Designing a minibinder against a bacterial ester cyclase

An isoleucine on a strand of the target, a bacterial ester cyclase, offers a hydrophobic perch to the N-terminal loop of an 86-residue minibinder, whose helices lie against the neighboring surface.

Target sequence: MRTFHALTLQPNFRNAGKICFHPIAALGTQGDDMKSAREVVLAWIDALNNRDAEAIAVLCHEDVVNLQMPIGDPSIGRPAMLEHFPRLFNAFPDCRVRSLQLLEDNEWAILEWELTGTWQGMFFGHQPNGHSIKVRGCEIFQVANGMIKSQRGYWDKATWFGQLGIPLE

Starting binder: MGPFAGEHNPFFAGNSEAAKQDRVRRAANILTSLGKSGNDEILLAVEKKLKRLMSSEELEALIERLKSAPEDNTEVIAQLKEVINS

Co-folded model of the target and the binder:
């Protein structure tokens, strides 16, 4: 709601009878850094595919909430992302996420994804056996001011853990 | 041990008065945002985690902050109280 303060009105320069550049640089770079929900999710996919946990973290609001439905216990705050993603990347150093469908409605983006990888590091206390995963899911992102405020993941734990040979409980 | 296993969470670390005040402020902002978005599954999951990990004094301060916020947090507050008393 506060993106329209008087300062940010902000010089959209329009001269009568001409098409002008908007002098976004004169307002500072904050307006240019306001990525759409779609743009943020594309950057998130790229960061994940580079196994770059810090790049993921900078896409997140300080107080981001991440709920993976099969886990059930939400992660709160950007620092948690710097703990969780390295665990994923250590377990599956070649992991890749593929976008099957990316939909956007204002602050919301919905990503239908496919995750592949080879199990090569400890995962939920189990030693790797070199099996591969191919798991599909749906991620719902809420993006405000160019940053992820909340993220909710739906995926089949039986499929992922089953492919690895890990007990569900 | 695994990805997204959330027992370690810096959000709940720290017992100084400044840490507690910051946590209460941030929790109120989180719950207000989740309530506005209609993100009910995340909202409930967060409230349960806050009940589990915040002190009674922090939860009381959280409720008071939600009441005094410019946003209408009536439903969020009612649900949080129900979670606290369950």
């Amino acid at each position: 709601m506060r993106t329209f303060h008087a300062l940010t009105l902000q010089p959209n320069f329009r001269n009568a009878g001409k098409i002008c550049f908007h002098p976004i640089a004169a307002l500072g770079t904050q307006g240019d850094d306001m990525k759409s929900a779609r743009e943020v999710v594309l950057a998130w996919i790229d960061a994940l595919n580079n196994r770059d946990a810090e790049a993921i973290a900078v896409l997140c609001h300080e107080d981001v909430v991440n709920l993976q439905m099969p886990i059930g216990d939400p992660s709160i705050g950007r620092p948690a992302m710097l703990e969780h993603f390295p665990r994923l990347f250590n377990a599956f150093p070649d992991c890749r996420v593929r976008s099957l469908q990316l939909l956007e409605d204002n602050e919301w983006a919905i990503l239908e994804w496919e995750l592949t990888g080879t199990w090569q590091g400890m995962f939920f206390g189990h030693q790797p056996n070199g099996h591969s995963i191919k798991v599909r899911g749906c991620e719902i992102f809420q993006v405000a001011n160019g940053m992820i405020k909340s993220q909710r993941g739906y995926w089949d734990k039986a499929t992922w853990f089953g492919q690895l040979g890990i007990p569900l409980e | 041990m695994g990805p997204f296993a959330g027992e370690h969470n810096p959000f709940f670390a720290g017992n100084s008065e400044a840490a507690k005040q910051d946590r209460v402020r941030r929790a109120a902002n989180i719950l207000t945002s989740l309530g506005k978005s209609g993100n009910d599954e995340i909202l409930l999951a967060v409230e349960k985690k806050l009940k589990r990990l915040m002190s009674s004094e922090e939860l009381e301060a959280l409720i008071e902050r939600l009441k005094s916020a410019p946003e209408d947090n009536t439903e969020v507050i009612a649900q949080l109280k129900e979670v606290i008393n369950s």

Every structure here, and every gain, loss or lack of change, is computed rather than measured. Each mutant carries replacements in the binder and is compared with the baseline, the best design so far.

1. What does E41Q do in helix 2, where the glutamate rests against target M69? Prediction: The modelled interaction is about the same, and the baseline stays. Glutamine trades the M69 contact for a hydrogen bond to target Y154, suggesting that the negative charge is dispensable.

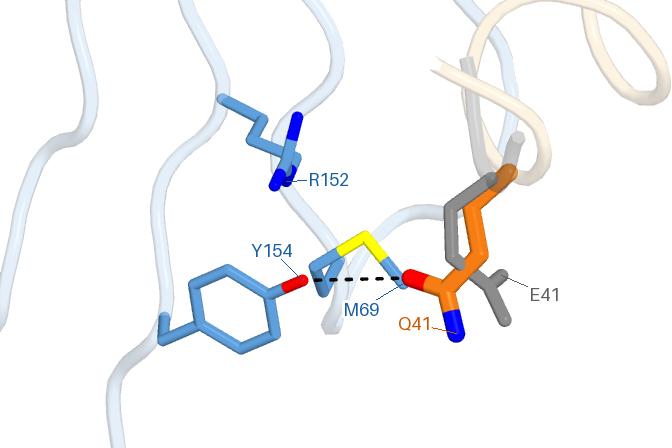
E41Q is shown with target M69, R152 and Y154, with the old side chain gray, the new one orange and target residues blue. Dashes in these pictures mark polar contacts in a single prediction; the text goes by what most predictions agree on, which may be fewer bonds.

2. What happens with P10Q and F11N, at loop residues that lie against target P79 and I76, respectively? Prediction: The modelled interaction gets much weaker, and both are discarded. Binder Q10 finds no stable partner, while N11 meets target P79 and hydrogen-bonds to the I76 backbone. The pose shifts, and binder P3 and F4 lose some packing. The loop may have lost a hydrophobic anchor, though neither replacement can be blamed alone.

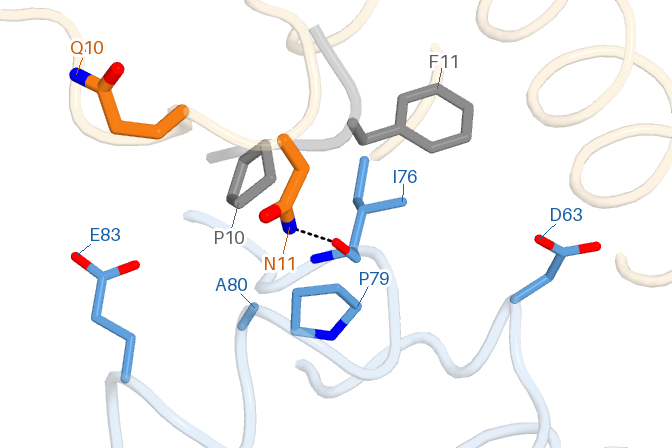
P10Q and F11N are shown with target I76, P79, A80 and E83.

3. How does F11L alone affect the contact with target I76? Prediction: This mutant weakens the modelled interaction and is dropped. Leucine only grazes I76, so hydrophobic character alone seems insufficient without the reach and broad face of the ring.

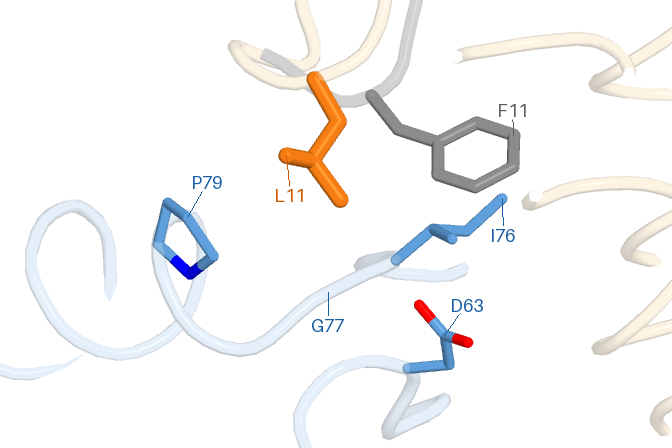
F11L is shown beside target I76, G77 and P79.

4. What follows from F4H with F12W, where binder F4 touches target Q68, H84 and F85, and binder F12 touches target I76? Prediction: The modelled interaction gets weaker, so the baseline stands. Tryptophan keeps the I76 contact. Histidine stays against Q68 and H84 but loses F85 and the backbone hydrogen bond to H84. A more polar ring may suit this spot less well, although the replacements are not tested separately.

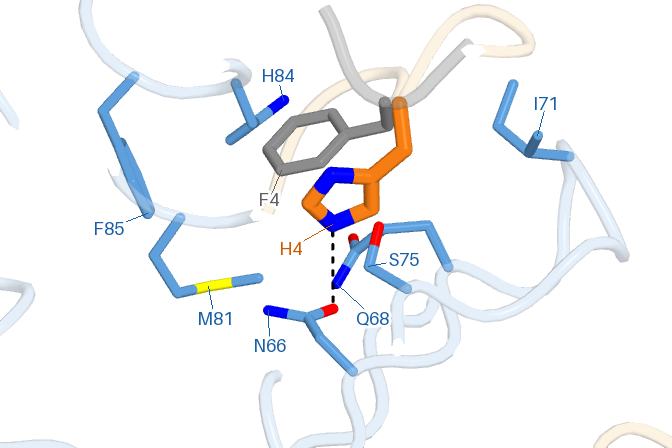
F4H is shown among target Q68, H84 and F85.

5. What comes of M1P with S33D, when the methionine brushes target R87, M122, F124 and G125, and the serine in helix 1 hydrogen-bonds to target K149? Prediction: The modelled interaction gets stronger, and both enter the baseline. Aspartate forms a salt bridge with K149, while proline only skims R87 and F124. The charge pair is a plausible contributor, but the gain belongs to the replacements together.

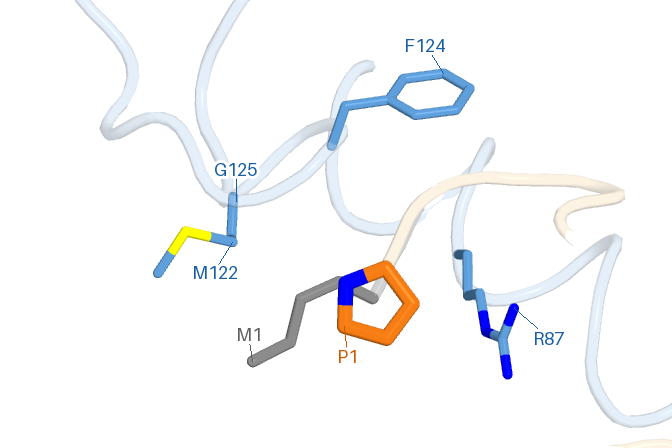
M1P is shown near target R87, M122, F124 and G125.

6. What does P3G do to a loop position that sits against target R87, L88, F123 and F124? Prediction: A stronger modelled interaction makes this the new baseline. The backbones of binder G3 and G2 hydrogen-bond to target S75 and N66, respectively, and binder P1 now reaches target W160. Removing the rigid proline ring probably lets the N-terminus settle differently into the site.

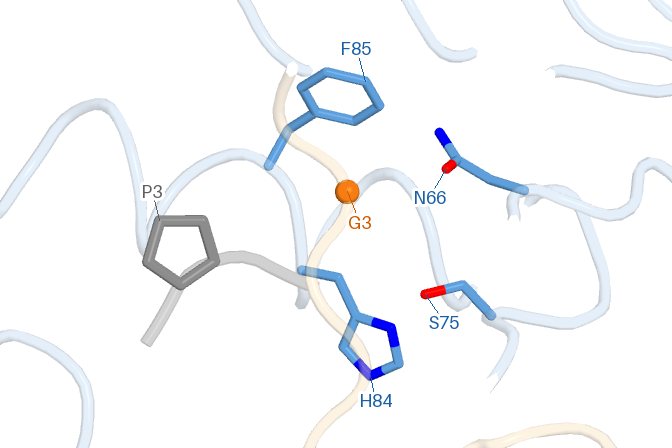
P3G is shown with target N66, S75, H84 and F85, with the old binder laid onto the new pose.

7. How does G2L fare, given that the glycine backbone hydrogen-bonds to target N66 and Q68? Prediction: The modelled interaction weakens, and glycine stays. Leucine loses those bonds and makes only glancing contact with target Q68 and L88, while binder P1 leaves target W44. The side chain may prevent the backbone from taking its close-fitting path.

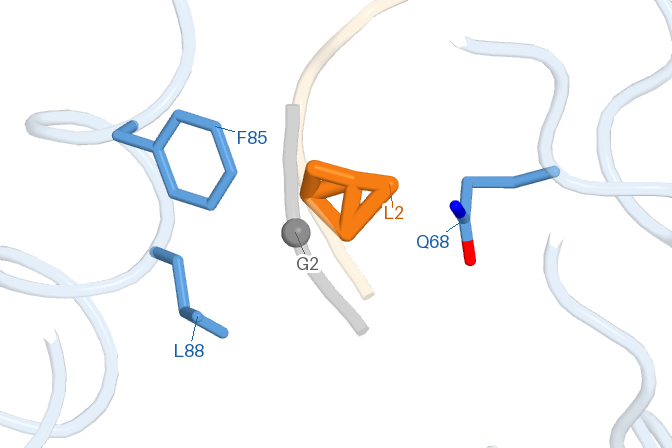
G2L is shown with target Q68, F85 and L88.

8. What about G3Q, where the glycine backbone hydrogen-bonds to target S75? Prediction: The result is a weaker modelled interaction, and the mutant is set aside. Glutamine hydrogen-bonds to target N66 and S75 and also lies against Q68, H84 and F85. However, binder P1 loses target L115, binder G2 loses its bond to target N66, and binder F4 loses target Q68. The new contacts apparently come at the neighbors' expense.

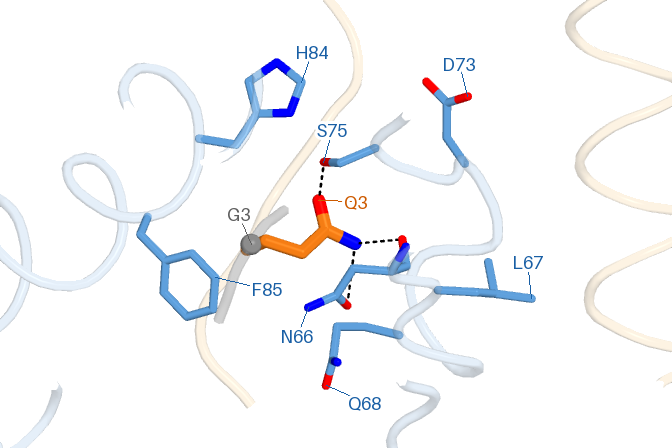
G3Q is shown among target N66, Q68, S75, H84 and F85.

9. What results from P1F with F11A, when the proline nestles among target W44, W113, L115 and W160, and binder F11 covers target I76? Prediction: The modelled interaction gets weaker, and neither is kept. Binder F1 adds contacts with target L48, L88 and V97, and its backbone bonds to Q68 and E139. Binder A11 touches target P79 instead of I76. As F11L suggests, uncovering I76 may be costly, but the effect of P1F alone is unknown.

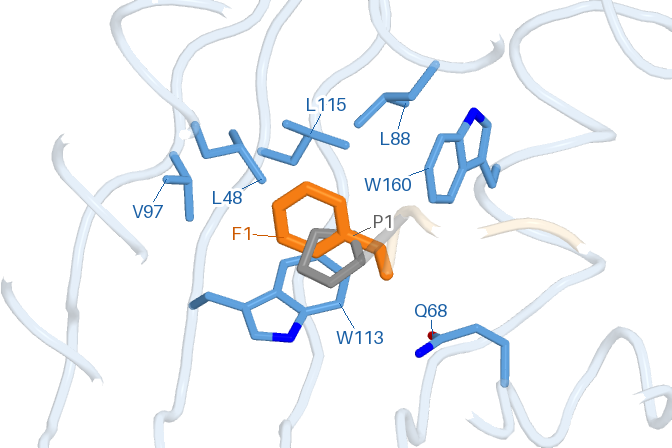
P1F is shown with target L48, L88, V97, W113, L115 and W160.

10. How do H8K and I30H act together, where the loop histidine's backbone bonds to target H84 and the helix 1 isoleucine leans on target D63? Prediction: The modelled interaction becomes far weaker, and the baseline holds. Binder K8 keeps the backbone bond, while H30 touches target D63 and I76 and bonds to the D63 backbone. Binder R26 loses its salt bridge to D63, and binder D33 now sits near that same negative charge. Poorer electrostatics may explain the loss, which cannot be assigned to either replacement.

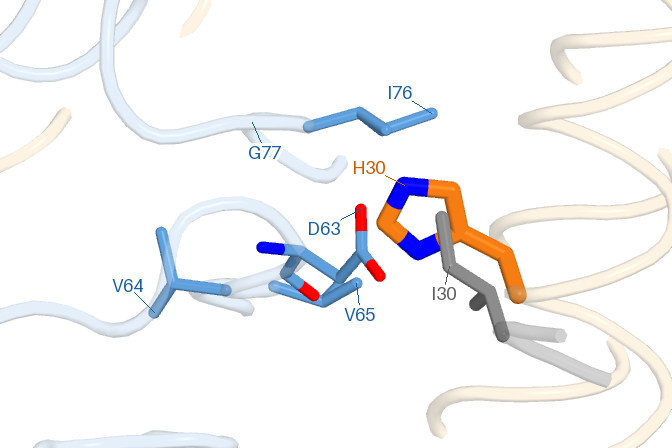
I30H is shown beside target D63, V65 and I76.

11. What does F4L do, now that the ring lies among target Q68, I71, L88, F123, F124, W155 and W160? Prediction: Little changes in the modelled interaction, and phenylalanine stays. Leucine keeps Q68, L88, F123 and F124, rests against target R87, and makes backbone hydrogen bonds with H84 and R87. A smaller hydrophobic side chain appears adequate here.

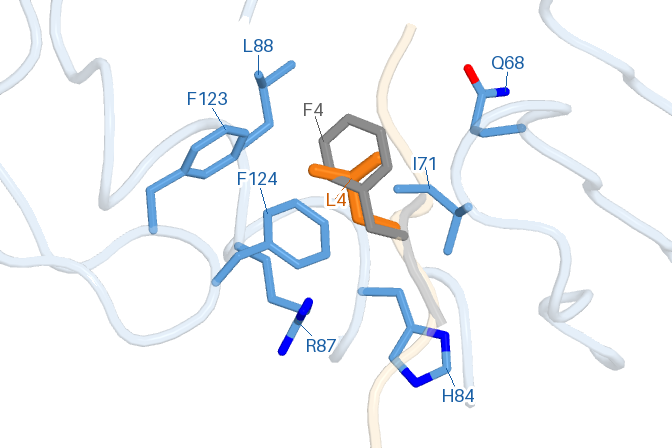
F4L is shown among target Q68, H84, R87, L88, F123 and F124.

12. What is the effect of N9Y, at a loop residue in light contact with target P74, S75, I76, A80 and H84? Prediction: Tyrosine makes the modelled interaction weaker and is not kept. It merely brushes target D73, while binder G2 loses its bond to target N66 and binder P10 leaves target E83. Its bulk may disturb the loop without adding useful packing.

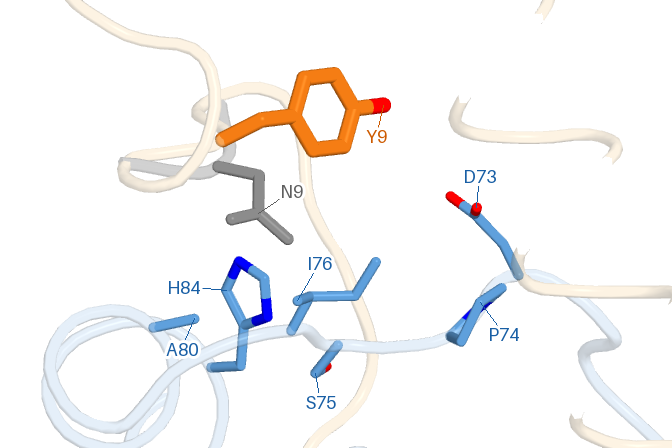
N9Y is shown with target D73, P74, S75, I76, A80 and H84.

13. How does N9D fare at that same lightly touching position? Prediction: The modelled interaction holds about level, leaving the baseline as it is. Aspartate just grazes target H84. Being close to asparagine in size, it probably leaves the loop undisturbed.

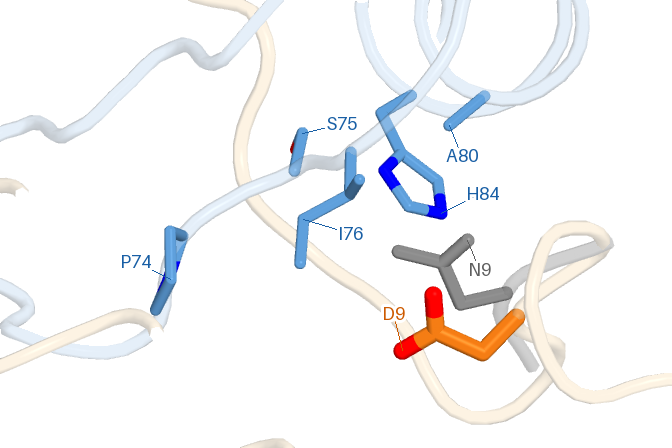
N9D is shown with target P74, S75, I76, A80 and H84.

14. What happens with A45G in helix 2, where the methyl group meets target L67 and P74? Prediction: The modelled interaction is essentially unchanged, and alanine is retained. Glycine keeps only a faint contact with P74, so the methyl group seems to contribute little.

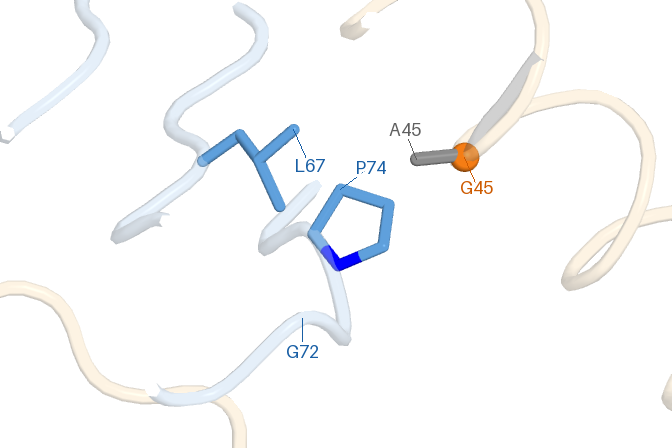
A45G is shown beside target L67, G72 and P74.

15. What does N39Q do in the loop between helices 1 and 2, where the asparagine hydrogen-bonds to target R152? Prediction: The modelled interaction grows stronger, and the replacement joins the baseline. Glutamine keeps the R152 bond, adds bonds to target Q142 and S150, and lies against W108. Its extra methylene probably brings the amide within better reach of these partners.

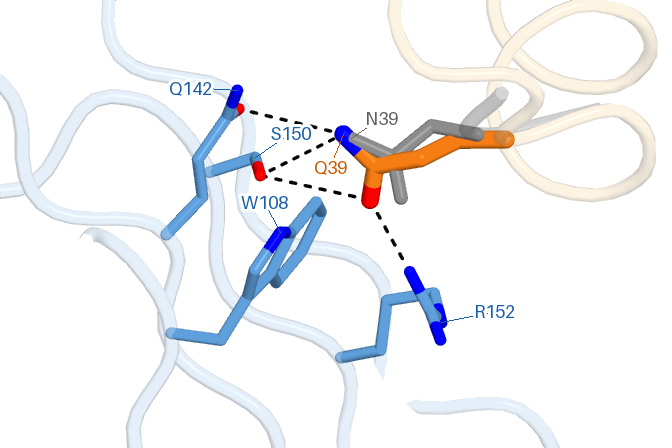
N39Q is shown with target W108, Q142, S150 and R152.

The best design carries M1P, P3G, S33D and N39Q. Its modelled interaction is much stronger than that of the starting binder, and its interface is predicted with confidence.

Final binder: PGGFAGEHNPFFAGNSEAAKQDRVRRAANILTDLGKSGQDEILLAVEKKLKRLMSSEELEALIERLKSAPEDNTEVIAQLKEVINS

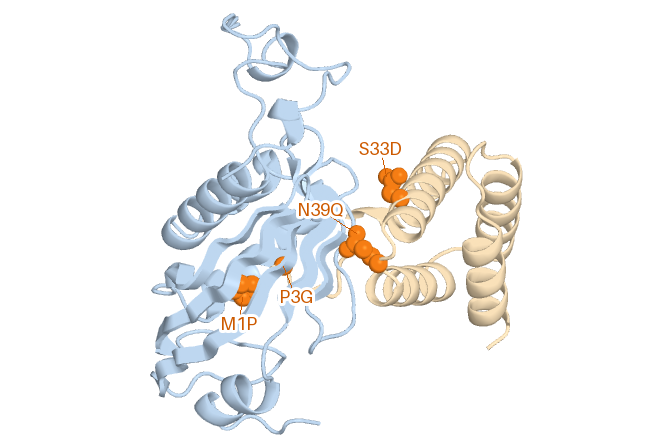
The whole final complex is shown with the target pale blue, the binder pale orange and the side chains that differ from the start as orange spheres.

What does this target want from a binder? The predictions favor an N-terminus that fits closely into the site. Binder P1 sits among target tryptophans, glycines at positions 2 and 3 offer their backbones to target N66 and S75, and position 4 takes a hydrophobic side chain, either phenylalanine or leucine. Further along, they favor a small polar residue at position 9 and phenylalanine at 11 against target I76.

In the helical region, the favored design pairs binder R26 with target D63 and binder D33 with target K149, while glutamine at 39 reaches target Q142, S150 and R152. Binder I42, V46, K49 and R52 also line the interface but are untested, and positions 41 and 45 tolerate the replacements tried. The predictions disfavor large side chains at positions 2, 3 and 9, smaller ones at 11, and new contacts that displace a neighbor's hydrogen bonds or salt bridges.